The target is the biotin carboxyl carrier protein of acetyl-CoA carboxylase from the Bacteroidota/Chlorobiota group.

Target sequence: MEEKAKKPRFKSITVDETTYKTYTTKKFDERKPWEPDNPFKMVTFIPGTILKIFVKEGQEVKKGDTLLILEAMKMENEILAEINAKVKKIHAKVGDKIPKDYLFIEFE

Starting antibody Fv, numbered sequentially along each chain: VH: QVQLVQSGAEVKKPGASVKVSCKAFGYTFTRSVIHWVRQAPGQGLEWVGWILPISGRTNYAQKFQGRVTMTRDTSISTAYMELSRLRSDDTAVYYCARDDLSHPDKVIWGQGTMVTVSS VL: DIQMTQSPSSVSASVGDRVTIACRASESVYDYLNWYQQRPGKAPQLLIYAADKLASGVPSRFSGSGSGTDFTLTINSLQPEDFATYYCQQEDGPTATFGGGTKLEIK

Predicted complex (target, then binder):
């Protein structure tokens, strides 16, 4: 059994629609420590389709910059940078249907 | 029928500003990316920038950074491009183009707006 | 900004000919590459998106290929209405730059 320090409690992502503000992860928060609260690794919290990507690998971004548009639950969700960083890797393409908990962008 | 209708031709002096409008019909304005593209007489297409109508976020080609401002008014489904400190080499037809986020197989262009910069 | 280089800058051809136009990006744009047709005095019209997919209403004599940095538009069996200027455009990330264009003229 591995015991790891719980990652920072980072529970929100900025999107165009406010529906994500009500998502609770009570059951999820009580599980074995989950490591995706690294601000340099962005994972999806809902499945969706990538409609447009506005950033490129190697690009410097500032907090609030538009990264991509994800269509989820028939809504177009603008996914924003949460930190100032450089885009290291984009793991998704326009047109991809990506599942929940998918690592789609890494920063450095 | 999806359509973009642009404002009429403009004649400006060097140093002035111009604001071109682009009104959308027949689709949900906020489900798109609006590009602005210009074409000087006898020349190729030159991308100026885009605006994302849902949020108002923009990105501009480096050449236009500091001189161009793109805005929109979602209540009347209209995008705007303002270009300041005009010079003679800004003489061009300015197009708006709609990139439908749900239908990448379709791009709709406005009819173009001629902007002439002359003393 | 990503630079897009088209070749040739112009080409003369006859009705029924096969024409190939090249587009090169200064860095990889993956398959985020469009082709446009522009007739004189008209706005451009989308022909190809995502490097090789036909836009709505475009005849099958048009085809696109390539990925990364090198792309090709092919027109099989040229028709009179195909004499126009053709542009490639990249949409990888923050910008959407165009190539310099290729003018296709009737011989």
């Amino acid at each position: 059994m591995e015991e790891k320090a719980k990652k920072p409690r980072f529970k929100s992502i900025t999107v165009d629609e406010t529906t994500y503000k009500t998502y609770t992860t009570k059951k999820f928060d009580e599980r074995k420590p989950w490591e995706p609260d690294n601000p340099f690794k962005m994972v999806t919290f809902i499945p969706g389709t990538i409609l447009k990507i506005f950033v490129k690998e190697g690009q410097e971004v500032k907090k609030g910059d538009t990264l991509l548009i994800l269509e989820a639950m028939k809504m177009e969700n603008e996914i924003l940078a949460e930190i100032n960083a450089k885009v290291k890797k984009i793991h998704a393409k326009v047109g991809d249907k990506i599942p929940k908990d998918y690592l789609f962008i890494e920063f450095e | 029928q999806v359509q973009l209708v642009q404002s009429g031709a403009e004649v400006k002096k060097p140093g002035a500003s111009v604001k071109v409008s682009c009104k959308a019909f027949g689709y949900t304005f906020t489900r798109s990316v609006i590009h602005w593209v210009r074409q000087a007489p006898g020349q190729g297409l030159e991308w100026v920038g885009w605006i994302l109508p849902i949020s108002g976020r923009t990105n501009y080609a480096q050449k236009f950074q500091g001189r161009v401002t793109m805005t929109r008014d979602t209540s009347i489904s209209t995008a705007y491009m303002e270009l300041s400190r005009l010079r003679s080499d800004d003489t061009a037809v300015y197009y708006c183009a709609r990139d439908d986020l749900s239908h990448p197989d379709k791009v709709i262009w406005g009819q173009g707006t001629m902007v002439t910069v002359s003393s | 900004d990503i630079q897009m280089t088209q070749s040739p800058s112009s080409v003369s051809a006859s009705v029924g000919d096969r024409v190939t136009i090249a587009c090169r990006a200064s860095e990889s744009v993956y398959d985020y590459l469009n082709w446009y047709q522009q007739r004189p005095g008209k706005a451009p019209q989308l022909l190809i998106y995502a490097a090789d997919k036909l836009a709505s209403g475009v005849p099958s004599r048009f085809s696109g290929s390539g990925s990364g940095t090198d792309f090709t538009l092919t027109i099989n069996s040229l028709q009179p209405e195909d004499f126009a200027t053709y542009y490639c455009q990249q949409e990888d990330g923050p910008t959407a730059t165009f190539g310099g264009g290729t003018k296709l003229e009737i011989k």

All structures and binding outcomes here are computed predictions, with no measured affinity behind them.

The first design makes the changes heavy W50→Y and light P94→L, and its predicted binding is far weaker than that of the starting antibody, which remains the incumbent. Heavy W50 in CDR-H2 lies against target F54, while light P94 in CDR-L3 rests on target V55, K56 and Q59. The variant has no reliable pose, so its new contacts are unknown. A poorer fit along this stretch of the target is plausible, but neither change can be singled out.

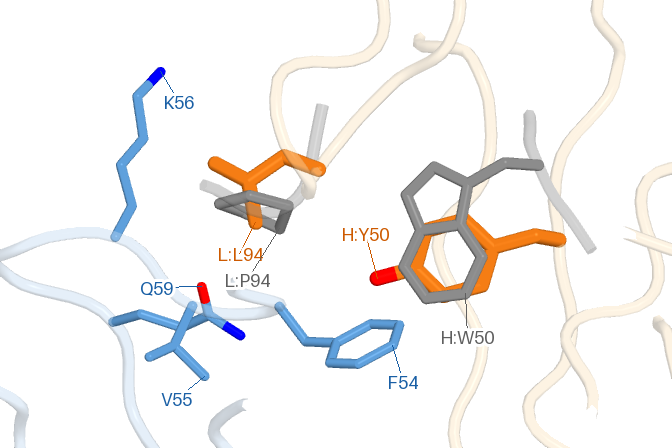
Heavy W50→Y and light P94→L near target F54, V55, K56 and Q59, with old side chains in gray, new ones in orange and target residues in blue. Throughout, dashed lines are the polar contacts of just the one model drawn; the discussion ignores those that don't recur across predictions.

Light Y32→D with light D92→Y makes predicted binding much weaker. In CDR-L1, light Y32 packs against target V94 and hydrogen-bonds to its backbone; in CDR-L3, light D92 forms a salt bridge with target K56. The new side chains cannot be placed with confidence, although aspartate seems too short and polar to reproduce the tyrosine's contacts with the target loop.

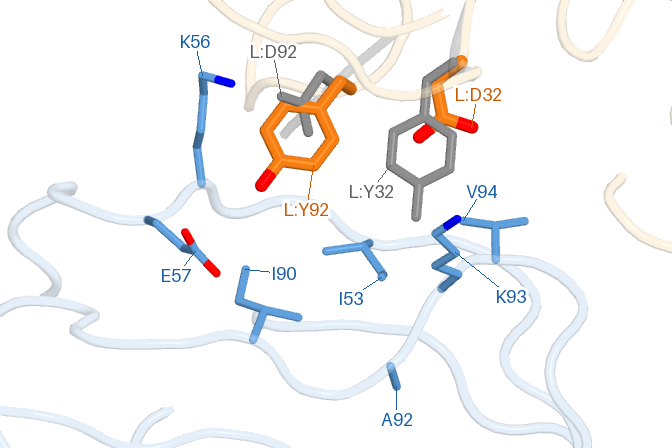
Light Y32→D and D92→Y, overlaid on the incumbent's pose, near target K56, E57 and V94.

With light Y30→G and D92→L, predicted binding is again far weaker. Light Y30 in CDR-L1 only grazes target E57, and leucine cannot keep the salt bridge from light D92 to target K56. Glycine may also loosen CDR-L1, but without a dependable pose the cause stays open.

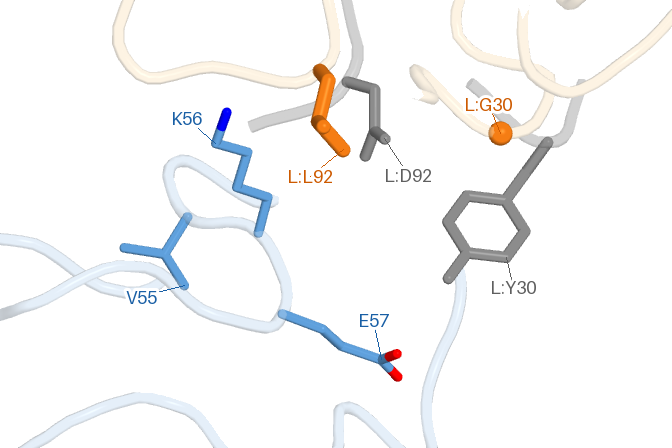
Light Y30→G and D92→L beside target V55, K56 and E57.

Pairing heavy L52→N with heavy S102→R gives much weaker predicted binding. Heavy L52 in CDR-H2 packs against target E78, whereas heavy S102 in CDR-H3 scarcely reaches target E71 and E76. The variant's placement is uncertain. One possible cost is the exchange of leucine's nonpolar packing surface for a polar amide.

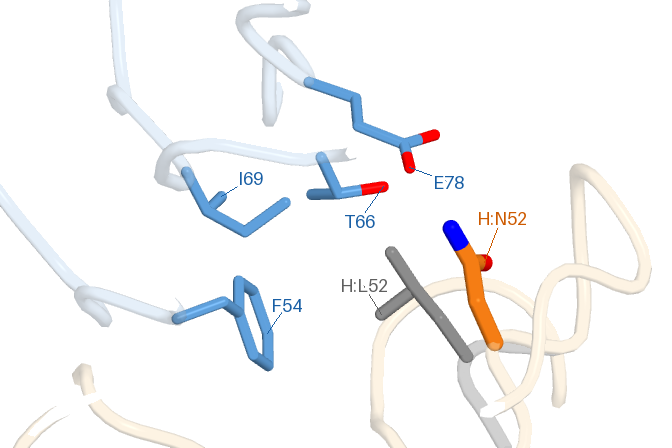
Heavy L52→N, overlaid on the incumbent's pose, among target F54, T66, I69 and E78.

The design carrying heavy R57→E and D99→Q is far weaker in predicted binding. Heavy R57 in CDR-H2 forms a salt bridge with target E78, hydrogen-bonds to the backbone of target G64 and lies against target L80. Heavy D99 in CDR-H3 pairs with target K52. No trustworthy pose emerges, but both changes remove a complementary charge, and the new glutamate would probably repel target E78.

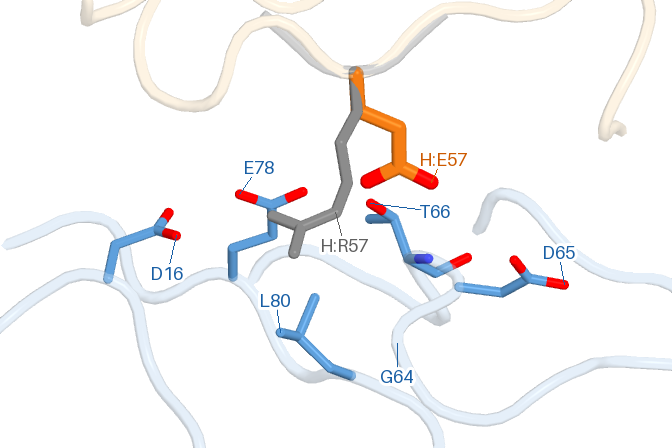
Heavy R57→E, overlaid on the incumbent's pose, near target G64, E78 and L80.

Light E27→D and Y32→D together leave predicted binding much weaker. In the incumbent, light E27 in CDR-L1 makes a salt bridge to target K56, and light Y32 holds target V94. Both replacements are shorter and may fall short of these partners, though the modelled complex is too uncertain to show it.

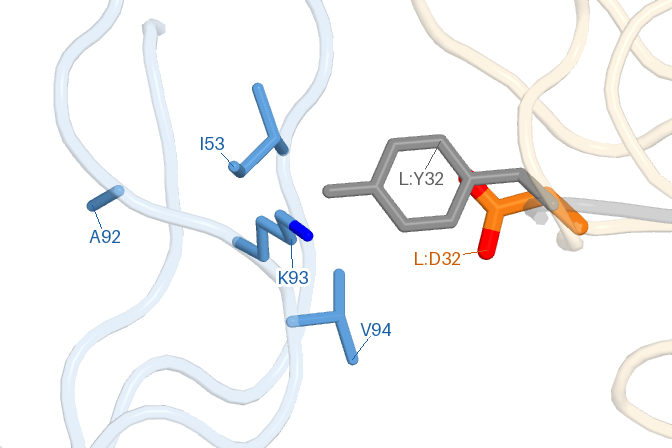
Light Y32→D near target I53, A92, K93 and V94.

For heavy L52→Y with S55→N, both in CDR-H2, predicted binding is far weaker. The original residues converge on target E78, the leucine through packing and the serine through a hydrogen bond. Larger side chains might crowd this strand of the target, but there is no reliable pose against which to check that idea.

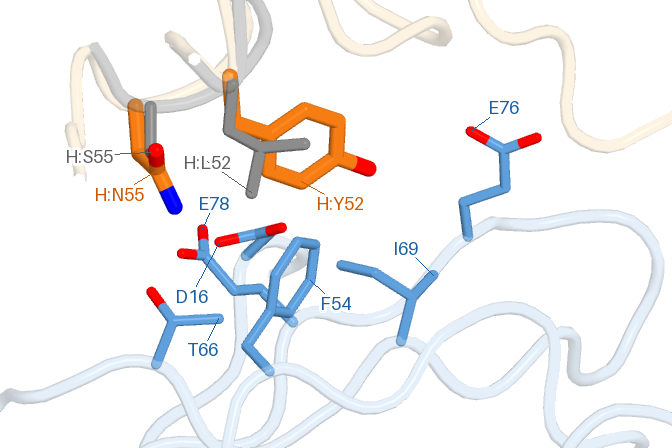
Heavy L52→Y and S55→N, overlaid on the incumbent's pose, near target F54, I69, E76 and E78.

Combining heavy S55→R with light D92→E, G93→I and P94→T yields much weaker predicted binding. Heavy S55 gives up the hydroxyl that bonds to target E78. The light changes rebuild the part of CDR-L3 that meets target K56, where light G93 skims target I53 through K56. The new contacts are unresolved; replacing a glycine and its neighboring proline may well alter the loop's shape.

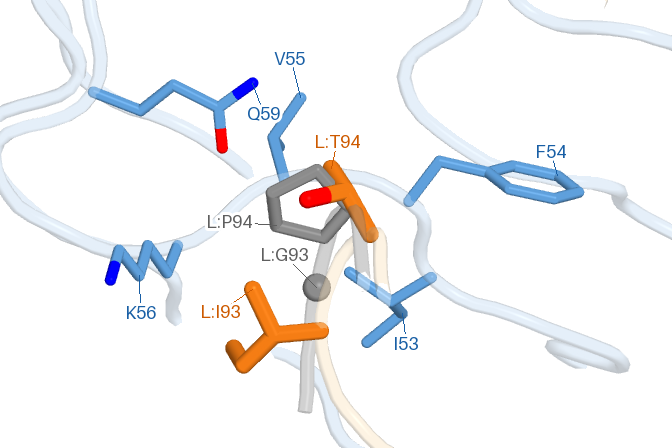
Light G93→I and P94→T alongside target I53, F54, V55, K56 and Q59.

Heavy R31→H plus light S28→Q also makes predicted binding far weaker. Heavy R31 in CDR-H1 forms a salt bridge with target E76, which a mostly neutral histidine is unlikely to keep. Light S28 in CDR-L1 bonds to target K56 through its backbone, so the role of its side chain is less clear. The variant lacks a credible pose, and the two effects cannot be separated.

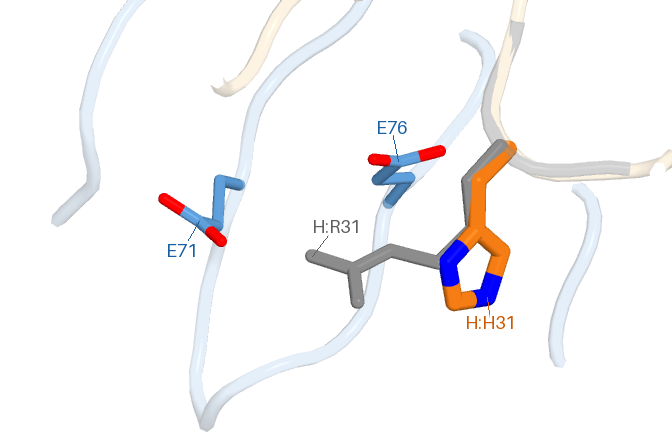
Heavy R31→H, overlaid on the incumbent's pose, near target E71 and E76.

With heavy R31→S and S102→R, predicted binding is far stronger, and this design becomes the incumbent. Heavy S31 trades the salt bridge to target E76 for a hydrogen bond. Where heavy S102 made only glancing contact, the arginine forms salt bridges with target E71 and E76 and hydrogen-bonds to the backbone of target K74. Heavy R57 loses its packing against target E78 but keeps the charge pair. A long, positive side chain reaching into the acidic patch likely explains the gain, although it is not tested alone and does not rescue the earlier design containing heavy L52→N.

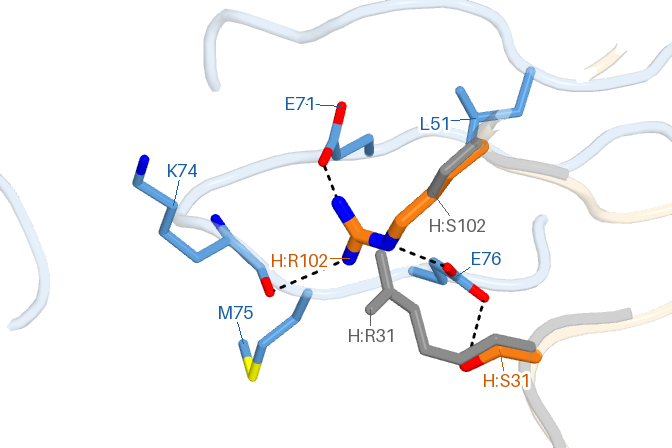
Heavy R31→S and S102→R near target E71, K74 and E76.

Light D52→S and D92→Y give stronger predicted binding, and both are carried forward. Light position 52, in CDR-L2, has no persistent target contact before or after. Light Y92 gives up the salt bridge to target K56 but still packs against that lysine, and it adds a hydrogen bond to the backbone of target E57. Light Y30 also gains a hydrogen bond to target E57. A negative charge at light 92 thus appears dispensable, which points to light Y32→D as the likelier liability in the earlier pairing with this tyrosine.

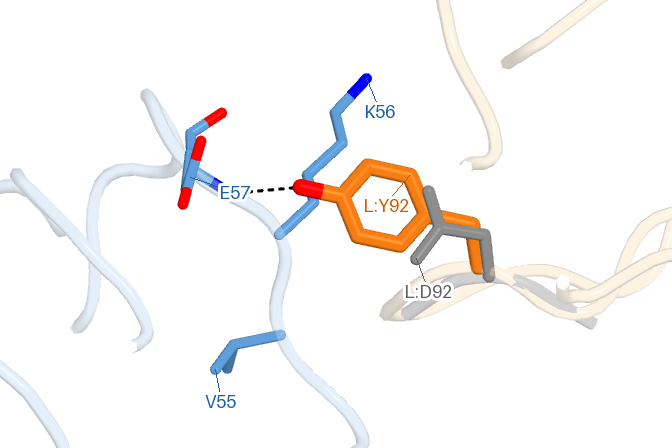
Light D92→Y beside target V55, K56 and E57.

Introducing heavy R57→H and light Y32→L makes predicted binding much weaker than the new incumbent's. Heavy H57 hydrogen-bonds to target T66 and E78 and still touches target L80, but lacks the arginine's salt bridge and its bond to the target G64 backbone. Light L32 packs against target V94 yet has no hydroxyl for its backbone. The pose shifts, and hydrogen bonds disappear between heavy S31 and target E76, and from light Y30 and Y92 to target E57. Preserving packing seems insufficient when the original polar anchors go.

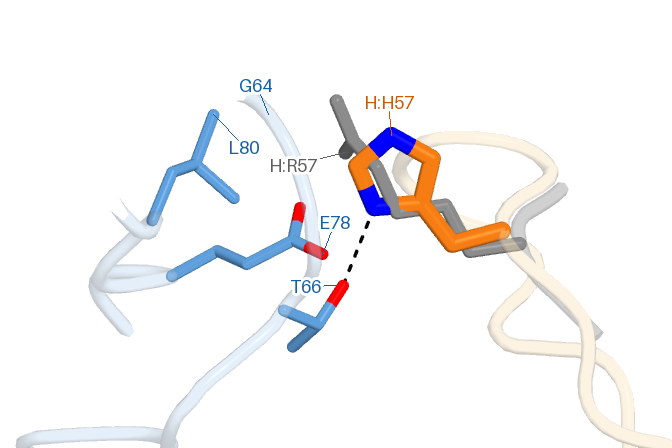
Heavy R57→H among target G64, T66, E78 and L80.

Heavy S55→G together with light G93→P results in far weaker predicted binding. Heavy G55 cannot make the serine's hydrogen bond to target E78, and heavy L52 exchanges its contact with that glutamate for one with target T66. Light P93 presses against target I53, F54 and V55, which glycine only brushed, while light Y30 and Y32 lose their hydrogen bonds to target E57 and V94. The added packing apparently fails to offset these losses.

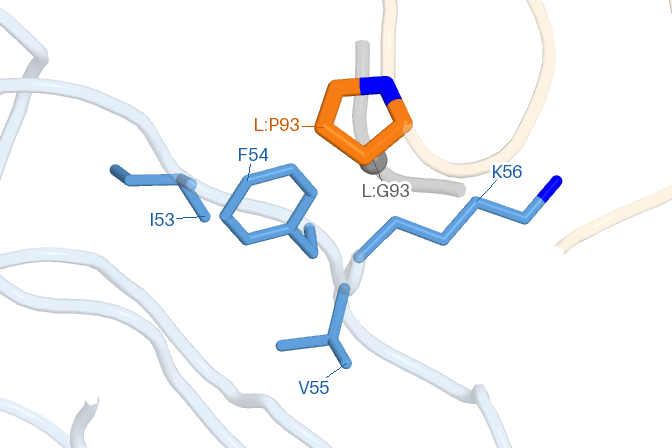
Light G93→P alongside target I53, F54, V55 and K56.

A design with heavy W50→V, I54→K and D99→E and light Y30→K shows stronger predicted binding and takes over as the incumbent. In CDR-H2, heavy K54 hydrogen-bonds to the backbone of target E76, a residue the isoleucine hardly reached. Heavy E99 keeps the salt bridge to target K52 and, being longer, also packs against it. Light K30 turns a hydrogen bond with target E57 into a salt bridge. On the other hand, heavy V50 and V33 no longer pack against target F54, nor light P94 against target V55 and K56. The new contacts presumably outweigh the lost packing, but no single change can take the credit.

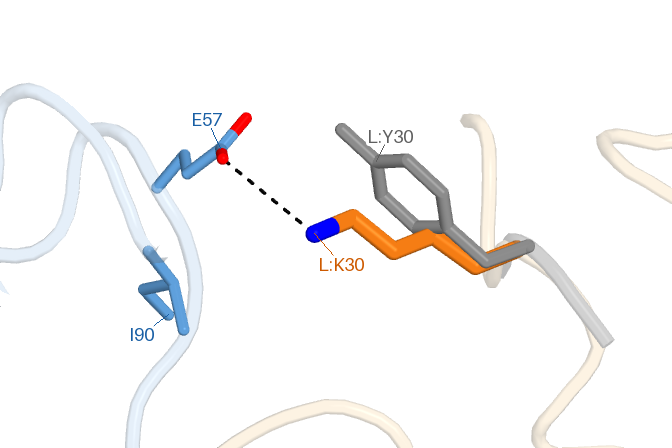
Light Y30→K near target E57 and I90.

Under light K30→D and Y32→S, predicted binding is weaker. Light D30 loses the salt bridge to target E57 and merely brushes target K93, while light S32 loses the tyrosine's hold on target V94. Nearby, the salt bridge from light D31 to target K93 and the bond from light Y92 to the target E57 backbone both break. Heavy D100 also comes close to the like-charged target E76, suggesting that the disturbance spreads beyond CDR-L1.

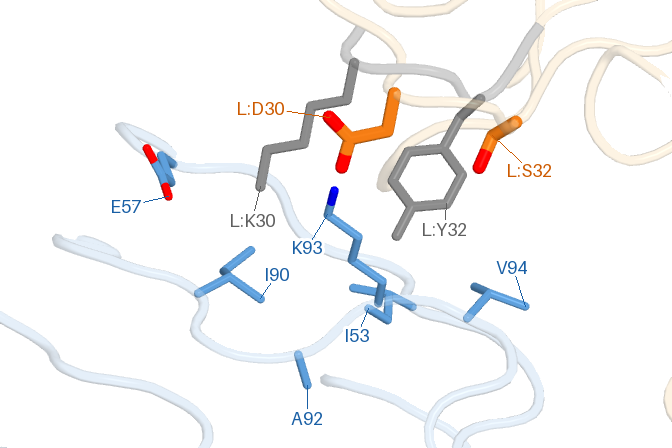
Light K30→D and Y32→S near target E57, K93 and V94.

Heavy S55→Y and R102→Y produce much weaker predicted binding. Both tyrosines find partners: heavy Y55 packs against target E78 and hydrogen-bonds along that strand, and heavy Y102 lies against target L51, E71 and E76, bonding to the last. However, the arginine's salt bridges and its bond to the target K74 backbone are gone. Heavy L52, R57 and L101 also lose packing against target E78, L80 and I69, respectively. Neutral rings seem a poor substitute for a small hydroxyl and a positive charge on this acidic surface.

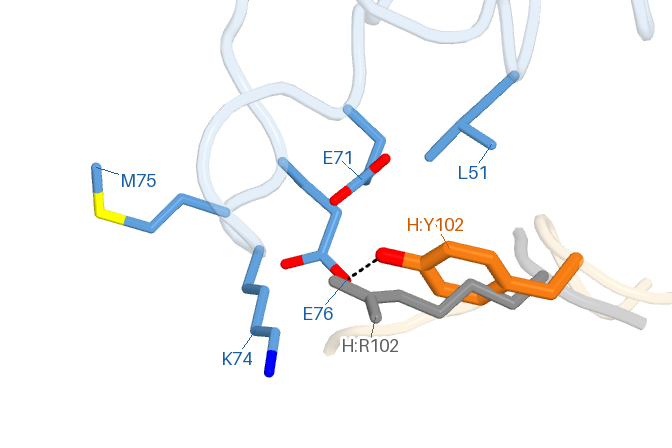
Heavy R102→Y near target L51, E71, K74 and E76.

When heavy V33→T, L52→F and E99→V are combined with light G93→E, predicted binding is far weaker. In the incumbent, heavy L52 fits among target F54, I69 and E78, and heavy E99 pairs with target K52. Heavy V33 in CDR-H1 and light G93 make only marginal contact. No dependable pose is available, but crowding by phenylalanine and loss of the salt bridge are reasonable suspects.

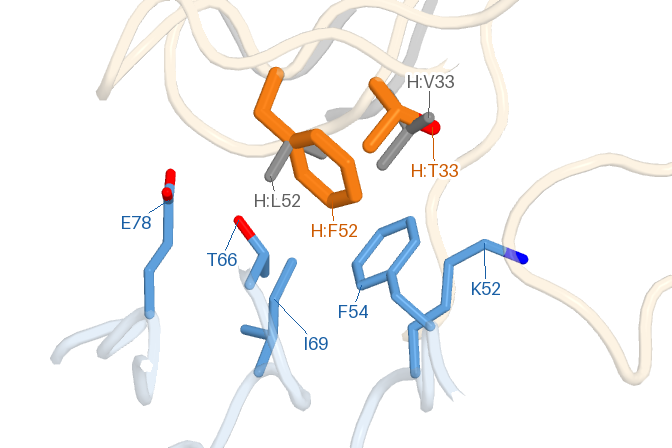
Heavy V33→T and L52→F, overlaid on the incumbent's pose, near target K52, F54, I69 and E78.

Light K30→D, Y32→D, A51→Y and Y92→L make predicted binding much weaker. Light D30 no longer pairs with target E57, light D32 only grazes target V94, and light L92 loses the contacts with target K56 and E57. Light position 51 in CDR-L2 has no lasting contact as either residue. Once more, light D31 loses its salt bridge to target K93 and heavy D100 approaches target E76. The result probably reflects the release of much of the light chain's hold on the target loops.

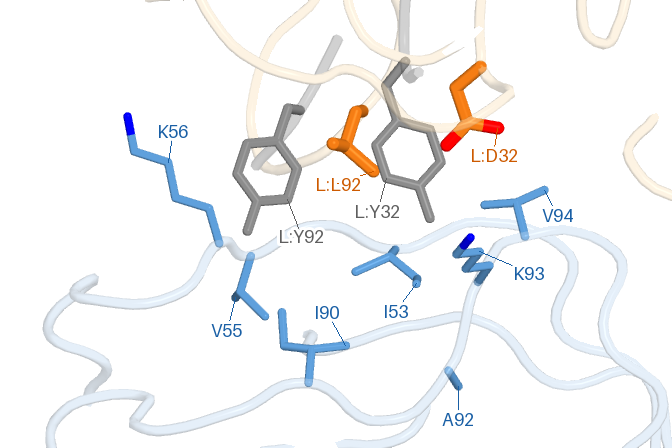
Light Y32→D and Y92→L near target K56, K93 and V94.

The best design overall carries heavy R31→S, W50→V, I54→K, D99→E and S102→R with light Y30→K, D52→S and D92→Y. Its predicted binding is far stronger than that of the starting antibody, and its interface is modelled with confidence.

Final sequence: VH: QVQLVQSGAEVKKPGASVKVSCKAFGYTFTSSVIHWVRQAPGQGLEWVGVILPKSGRTNYAQKFQGRVTMTRDTSISTAYMELSRLRSDDTAVYYCAREDLRHPDKVIWGQGTMVTVSS VL: DIQMTQSPSSVSASVGDRVTIACRASESVKDYLNWYQQRPGKAPQLLIYAASKLASGVPSRFSGSGSGTDFTLTINSLQPEDFATYYCQQEYGPTATFGGGTKLEIK

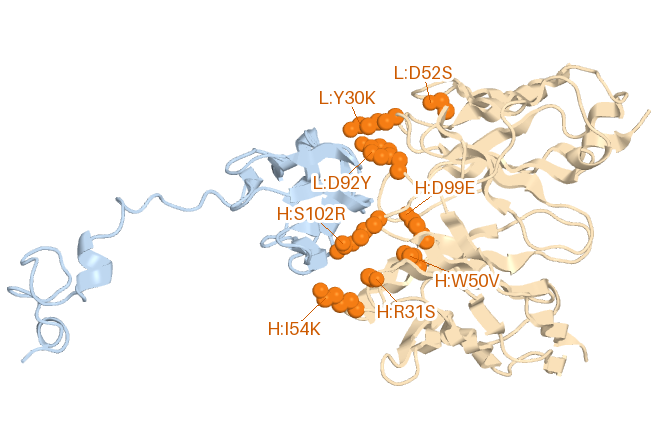
The whole final complex, with the target in pale blue, the binder in pale orange and side chains that differ from the start as orange spheres.

The predictions favor a binder that matches this target's charges locally. The acidic strand residues E71, E76 and E78 of the target are best met by long, positive side chains at heavy R102 and R57, supported by a small hydroxyl at heavy S55 and a bond from heavy K54 to the target backbone. Target K52 calls for acidic partners, here heavy E99 and light E91. Leucines at heavy 52 and 101 supply nonpolar packing around target L51, F54 and I69.

Along the target's loops, the favored charge pairs are light E27 with target K56, light K30 with target E57 and light D31 with target K93. Tyrosines at light 32 and 92 each combine packing with a hydrogen bond to the target backbone, at V94 and E57 respectively. The predictions disfavor designs that remove the charges at heavy 57, 99 or 102, put an acid at light 30, replace light Y32, heavy L52 or heavy S55, or alter light G93 and P94. Because every change is made alongside others, these preferences rest on recurring patterns and modelled contacts rather than on isolated effects.